User: The target is 7,8-dihydroneopterin aldolase from Fulvivirga: MGKITLEGLAFYSYHGYHAVERENGNHFELNITVDTDFSDAAENDDLAKTVDYEKLYAIAKTEMANTSKLLEHVVNNIGKRILKEEGVNEVEVSLSKFNPPINGECKRATVSMKFRH

The starting binder is a nanobody, numbered sequentially like the target: DVQLVESGGGLVQAGGSLRLSCAASGFTFSKYNMYWGRQAPGKGREWVSGIFLNEGFTAYASSVKGRFTISRDNAKNTLYLQMNNLKPEDTALYYCAKELEKKAVVLGEADNAYWGQGTQVTVSS

A model of the two together, with the target as the first chain:
Amino acid sequence: MGKITLEGLAFYSYHGYHAVERENGNHFELNITVDTDFSDAAENDDLAKTVDYEKLYAIAKTEMANTSKLLEHVVNNIGKRILKEEGVNEVEVSLSKFNPPINGECKRATVSMKFRH
Amino acid sequence: DVQLVESGGGLVQAGGSLRLSCAASGFTFSKYNMYWGRQAPGKGREWVSGIFLNEGFTAYASSVKGRFTISRDNAKNTLYLQMNNLKPEDTALYYCAKELEKKAVVLGEADNAYWGQGTQVTVSS
Repeated sequence: MGKITLEGLAFYSYHGYHAVERENGNHFELNITVDTDFSDAAENDDLAKTVDYEKLYAIAKTEMANTSKLLEHVVNNIGKRILKEEGVNEVEVSLSKFNPPINGECKRATVSMKFRH
Repeated sequence: DVQLVESGGGLVQAGGSLRLSCAASGFTFSKYNMYWGRQAPGKGREWVSGIFLNEGFTAYASSVKGRFTISRDNAKNTLYLQMNNLKPEDTALYYCAKELEKKAVVLGEADNAYWGQGTQVTVSS
């Protein structure tokens, strides 16, 4: 069992509970890790025997384009969609909002979820 | 009508500097994210830099980070690109761009943009 990770996917997006967030937007970082058995692909140099990280990226772009109030909703949608891909046993999705609008200095707020069958 | 007019291009020796300007009109400049892009001969258009509404957040393509600085003057409706330590591979037609819709974009892509006419930058070795 192996892991494939897309780390540091950078977006400027309009997710947020407050209306000003949905007007001005924020910088976001998305991280995706899938657990999969790619032993055949590793042995035979065969893309068809592993999870294609370009497909993971395409799913992420599509789901991020749907503006949501809650980061949990975004993460849930991404994770559930990726879990449907062939060969995916487990997915972890982490979404960070930089400089969140709270009373105080905070570098980022992060929501993470794990998904398995 | 949205208009974006780039200027400040020219011929410069490697290691030199240029400052590009983009005069914007036909929209409320301060309400939109703004980008610079470039197109080298025989290549597709490449996103170079963006300046964003949230606290003036800026982002750069890895090939220019540390050498180029994007800025804006909302009072003058003008976007700038300060280009330092120029290299021959920076030779391109440089375009100003305006965000079209307020929807999620991948940093480094400008599919959701209105592009200007461009200004030529040529860096000699």

Model: All structures and outcomes here are computed predictions, not laboratory measurements.

User: The first candidate has L to I at position 107, in CDR3. The leucine lies against target A10 and F11, with a backbone hydrogen bond to A10. Should this count as a gain of binding?

Model: Yes, it is predicted to gain binding and becomes the reference, the design that further replacements build on. Isoleucine keeps those contacts and adds target H27, while binder N33 now meets target Y12. Branching nearer the backbone may fit this surface better.

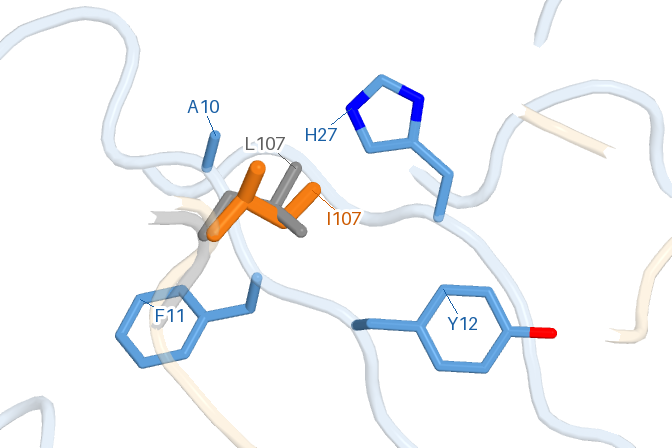
L to I at position 107, with the old side chain gray, the new one orange, and target A10, F11, Y12 and H27 blue. The close-ups each come from a single predicted structure, whose polar contacts are dashed; the text counts only contacts that most of the models share.

User: Binder F52, in CDR2, rests on target Y12. Is binding better after F to N at position 52, or not?

Model: Not better; predicted binding is about unchanged, so F52 stays. Asparagine still touches Y12 and adds a hydrogen bond to it, which may offset binder N54 losing its contacts with target Y12 and G25.

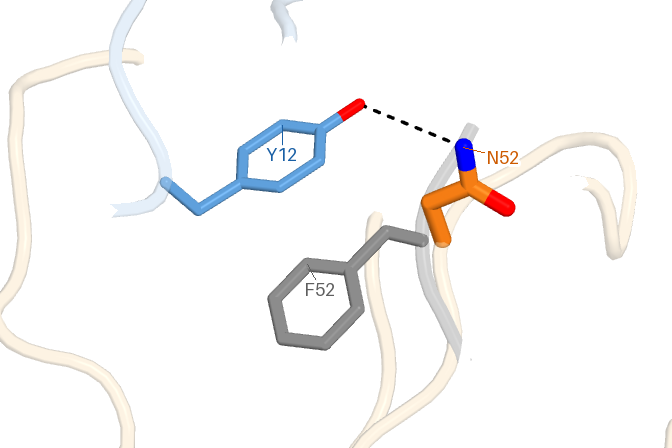
F to N at position 52, beside target Y12.

User: Binder V106, in CDR3, contacts target F11, Y57 and K61. With V to T at position 106, does the binder become less sticky?

Model: Yes, it is modelled as less sticky, so valine stays. Threonine hydrogen-bonds to Y57 but gives up the packing, which suggests that a hydroxyl is a poor trade for nonpolar contact here.

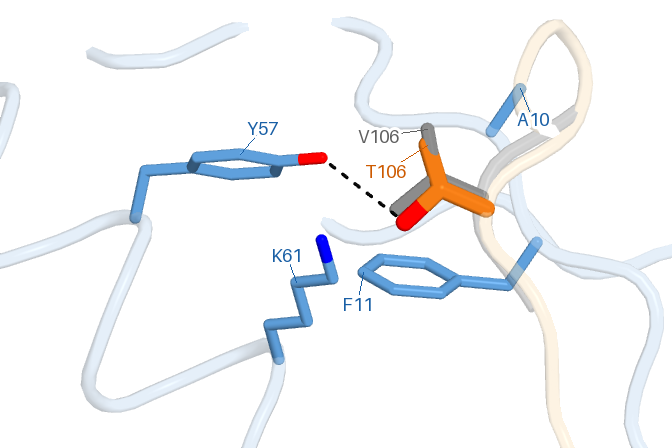
V to T at position 106, with target A10, F11, Y57 and K61.

User: Binder K102, in CDR3, lies against target Y14 and hydrogen-bonds to the backbone of target E23. Would K to M at position 102 bind less well than the reference?

Model: No, it is expected to bind about as well, and the reference stands. Methionine keeps the Y14 contact without the E23 bond. Binder E99 also loses its bond to Y14, and binder N54 its packing against target N26. A long, flexible chain beside Y14 may be enough.

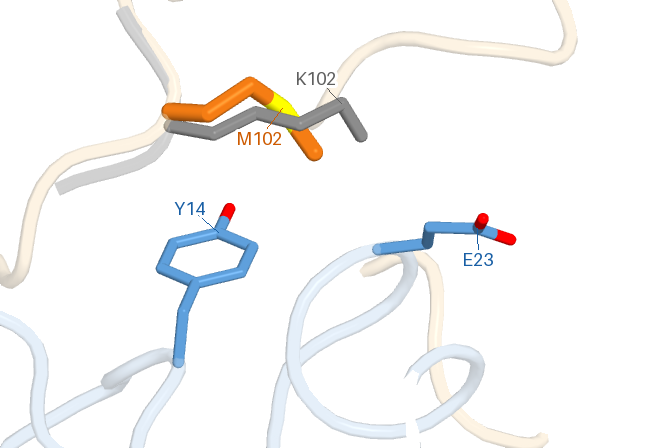
K to M at position 102, with target Y14 and E23.

User: Take V to A at position 106, I to L at position 107 and A to L at position 110 together. The valine touches target F11, Y57 and K61, the isoleucine touches target A10, F11 and H27, and the alanine has no lasting contact. Is this a gain of binding?

Model: No, it is predicted to lose binding and is dropped. Binder A106 keeps only F11, L107 loses H27, and L110 still makes no stable contact. Binder E109 also loses its bond to target Y57. Undoing the earlier gain at 107 probably contributes, but the effects are not separated.

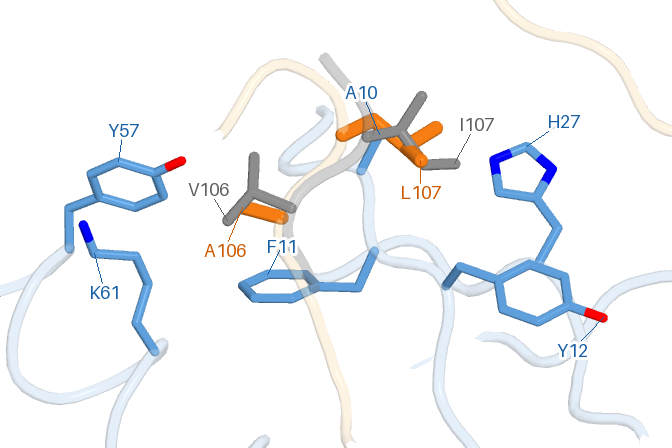
I to L at position 107 and V to A at position 106, with target A10, F11, Y12, H27, Y57 and K61.

User: Binder A104, in CDR3, sits against target S13 and M64. Is binding better after A to G at position 104?

Model: Better, yes, in the prediction, and this becomes the reference. Glycine trades that packing for a backbone-to-backbone hydrogen bond with target A65. Losing the methyl group probably lets the loop bend or approach the target helix more closely.

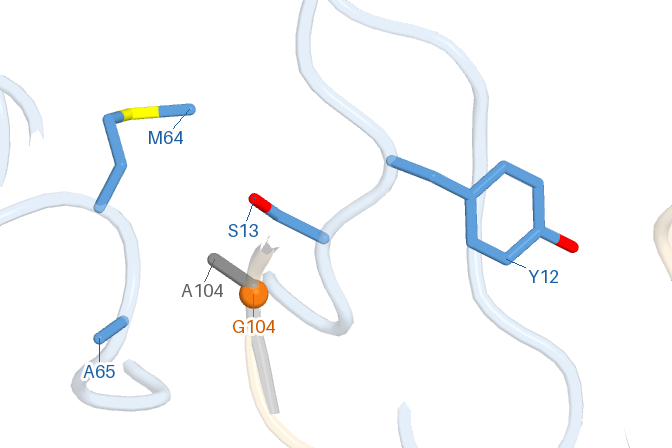
A to G at position 104, with target Y12, S13, M64 and A65.

User: Another candidate combines F to Y at position 52, F to L at position 57 and K to G at position 102. Both CDR2 phenylalanines touch target Y12, F57 also meets target H27, and the lysine contacts target Y14 and E23. Does the binder become less sticky?

Model: Yes, it is predicted to be far less sticky, and none of these is kept. Binder Y52 and L57 retain their partners, but G102 only grazes target T67, and binder G104 loses its bond to target A65. Removing the lysine may unsettle CDR3, though no single replacement can be blamed.

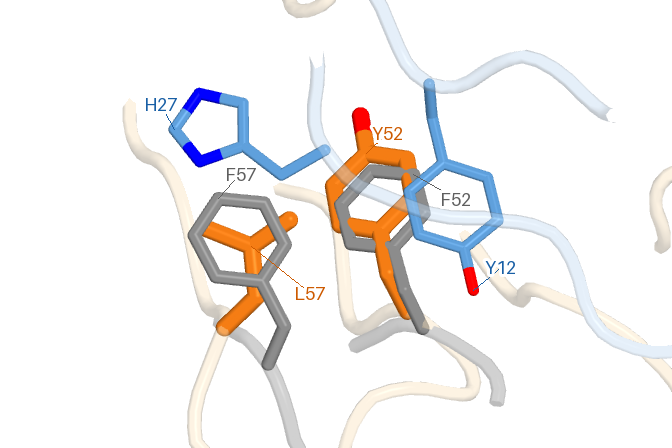
F to L at position 57 and F to Y at position 52, with target Y12 and H27.

User: Binder E109, in CDR3, forms a hydrogen bond with target Y57 and a salt bridge with target K61. Would E to D at position 109 bind less well than the reference?

Model: No, computed binding is about the same, and E109 stays. Aspartate holds neither contact, presumably because it is shorter. The contacts do not explain why that costs so little.

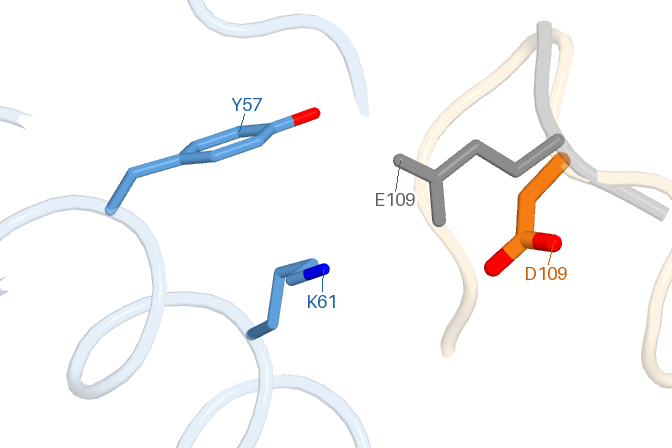
E to D at position 109, with target Y57 and K61.

User: Binder E99, in CDR3, hydrogen-bonds to target Y14. Should E to Q at position 99 be considered a gain of binding?

Model: No, the predicted effect is neutral, so E99 remains. Glutamine makes the same bond, suggesting that the negative charge is unnecessary.

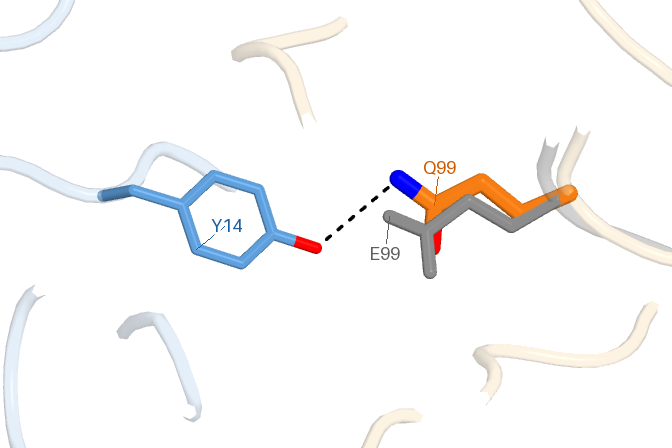
E to Q at position 99, beside target Y14.

User: Returning to the binder's F52, which rests on target Y12, is binding better after F to V at position 52, or not?

Model: It is predicted to be much worse, so F52 stays. Valine touches Y12 and binder E99 gains packing against target Y14, but binder N54 loses its contacts with target Y12 and G25. Asparagine at 52 shares those losses, so the likely difference is that valine offers neither a broad ring nor a compensating hydrogen bond.

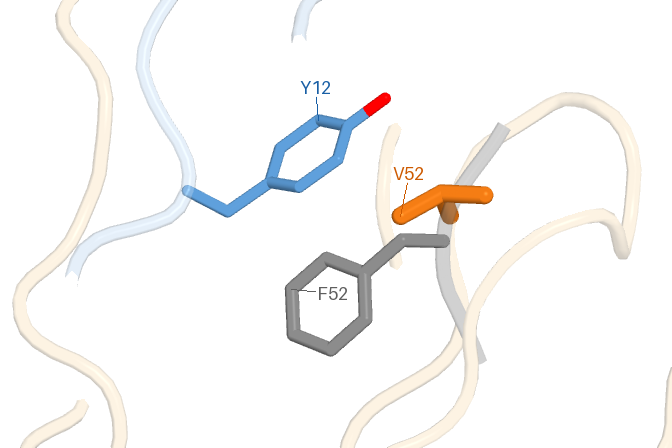
F to V at position 52, beside target Y12.

User: Now combine N to H at position 33, G to A at position 104 and I to L at position 107. Binder N33, in CDR1, bonds to target Y14, G104 bonds to target A65, and I107 touches target A10, F11, Y12 and H27 in this reference. Is the binder less sticky?

Model: Yes, far less sticky as modelled, and the reference holds. Histidine keeps the Y14 bond and touches Y12, alanine swaps the A65 bond for contact with target S13, and leucine loses Y12 and H27. Binder L53 also leaves target N24. Reversing two earlier gains could account for the drop, so the histidine's own effect is unknown.

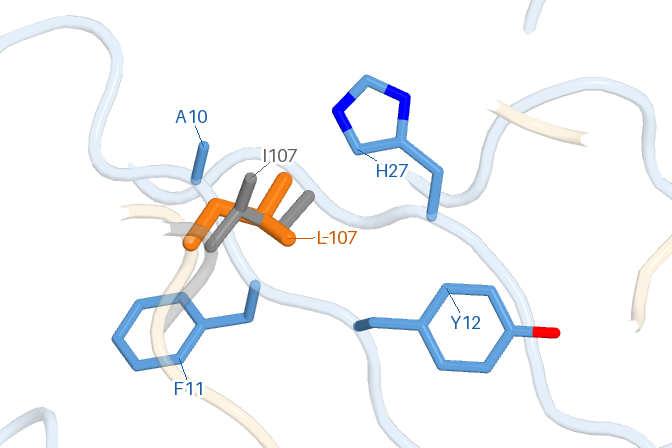
I to L at position 107, with target A10, F11, Y12 and H27.

User: Given those same isoleucine contacts, would I to M at position 107 bind less well than the reference?

Model: Yes, it is expected to bind less well, so isoleucine stays. Methionine keeps target A10, Y12 and H27 but misses F11, and binder G104 loses its bond to target A65. An unbranched chain may seat the loop less firmly.

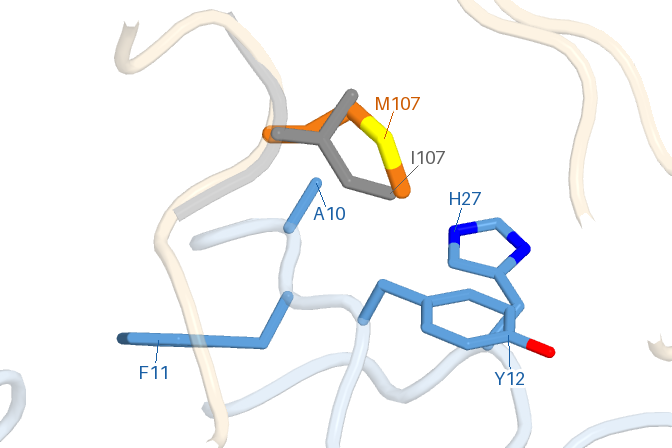
I to M at position 107, with target A10, F11, Y12 and H27.

User: N to S at position 33 shortens a side chain that hydrogen-bonds to target Y14. Does this candidate gain binding?

Model: No, it is predicted to be neutral and is not adopted. Serine only brushes target Y12 and Y14, and binder N54 stops packing against Y12. The bond from position 33 appears dispensable.

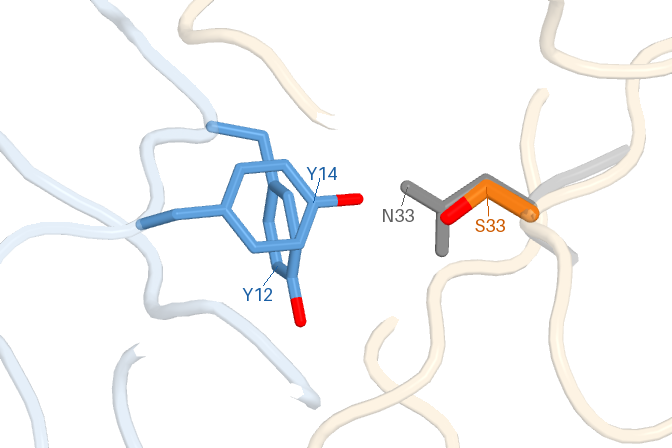
N to S at position 33, with target Y12 and Y14.

User: Is binding better after K to W at position 102, where the lysine contacts target Y14 and E23?

Model: No, the prediction is far worse, and lysine stays. No reliable binding arrangement emerges, so new contacts cannot be described. Tryptophan may be too bulky for a place that accepts methionine.

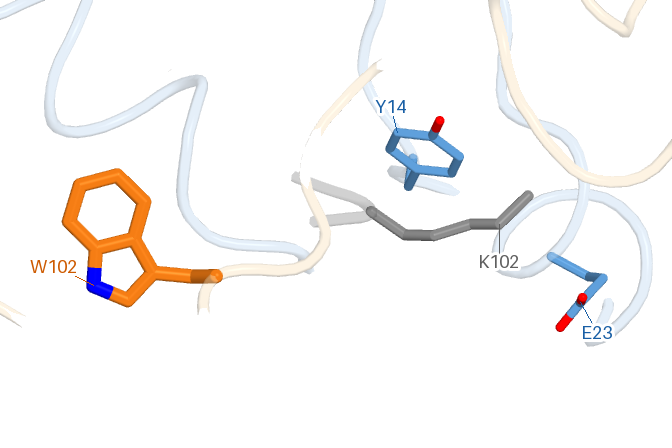
K to W at position 102, laid onto the earlier design's pose, with target Y14 and E23.

User: Consider N to P at position 33, E to R at position 55 and V to A at position 106. The asparagine bonds to target Y14, the CDR2 glutamate hardly reaches target N99, and the valine touches target F11, Y57 and K61. Does the binder become less sticky?

Model: No, it is predicted to become stickier and is the new reference. Proline only skims Y14, arginine lies against N99, and alanine keeps just F11. Binder L53 gains a backbone hydrogen bond to target Y12, N54 meets target N24, and K102 forms a salt bridge with target E23. Lost are the packing of binder N54 on Y12 and I107 on target H27, and the bond from binder E99 to Y14. The loops may settle more favorably overall, but no replacement can be credited alone.

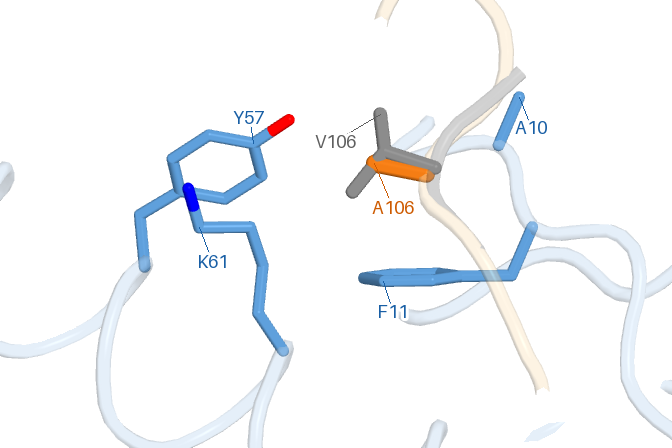
V to A at position 106, with target A10, F11, Y57 and K61.

User: Binder G104 still bonds to the backbone of target A65. Would G to L at position 104 bind less well than the reference?

Model: Yes, far less well by prediction, so glycine stays. Leucine touches target F11, K61, M64 and A65, but the backbone bond disappears, as does binder N54's contact with target N24. Its bulk probably holds the loop's backbone away from the helix.

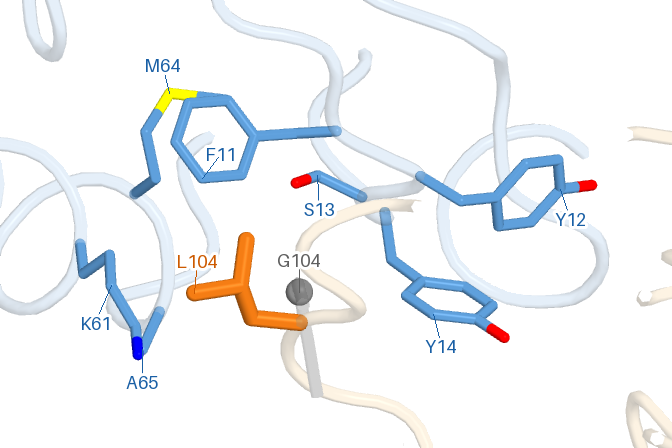
G to L at position 104, with target F11, Y12, S13, Y14, K61, M64 and A65.

User: Which design is best overall?

Model: The current reference, predicted to bind far better than the start, with a confidently modelled interface. It carries N to P at position 33, E to R at position 55, A to G at position 104, V to A at position 106 and L to I at position 107.

Its sequence is: DVQLVESGGGLVQAGGSLRLSCAASGFTFSKYPMYWGRQAPGKGREWVSGIFLNRGFTAYASSVKGRFTISRDNAKNTLYLQMNNLKPEDTALYYCAKELEKKGVAIGEADNAYWGQGTQVTVSS

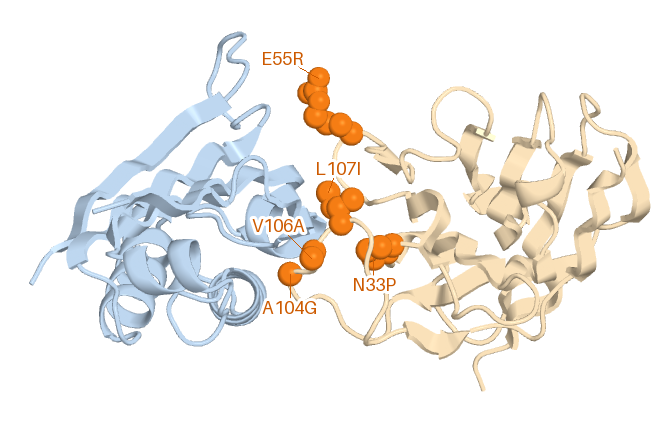
The whole final complex, with the target pale blue, the binder pale orange and side chains that differ from the start as orange spheres.

User: What does this target want from a binder?

Model: The predictions favor a CDR3 that pairs its backbone with the target's, joining binder 104 to A65, 105 to Y12 and 107 to A10. That goes with glycine at 104, a small nonpolar residue at 106 and isoleucine at 107, the last two against target F11. Position 102 suits a long, flexible chain such as lysine or methionine beside target Y14.

In CDR2, the favored design sets F52 and F57 against target Y12, with hydrogen bonds from L53 and N54, though asparagine is tolerated at 52. Binder P33, R55 and A106 are supported only as a set. The charge at binder 99 and the side-chain bonds from 33 and 109 seem to matter little.

The predictions argue against valine at 52, tryptophan at 102, leucine at 104, threonine at 106 and methionine at 107.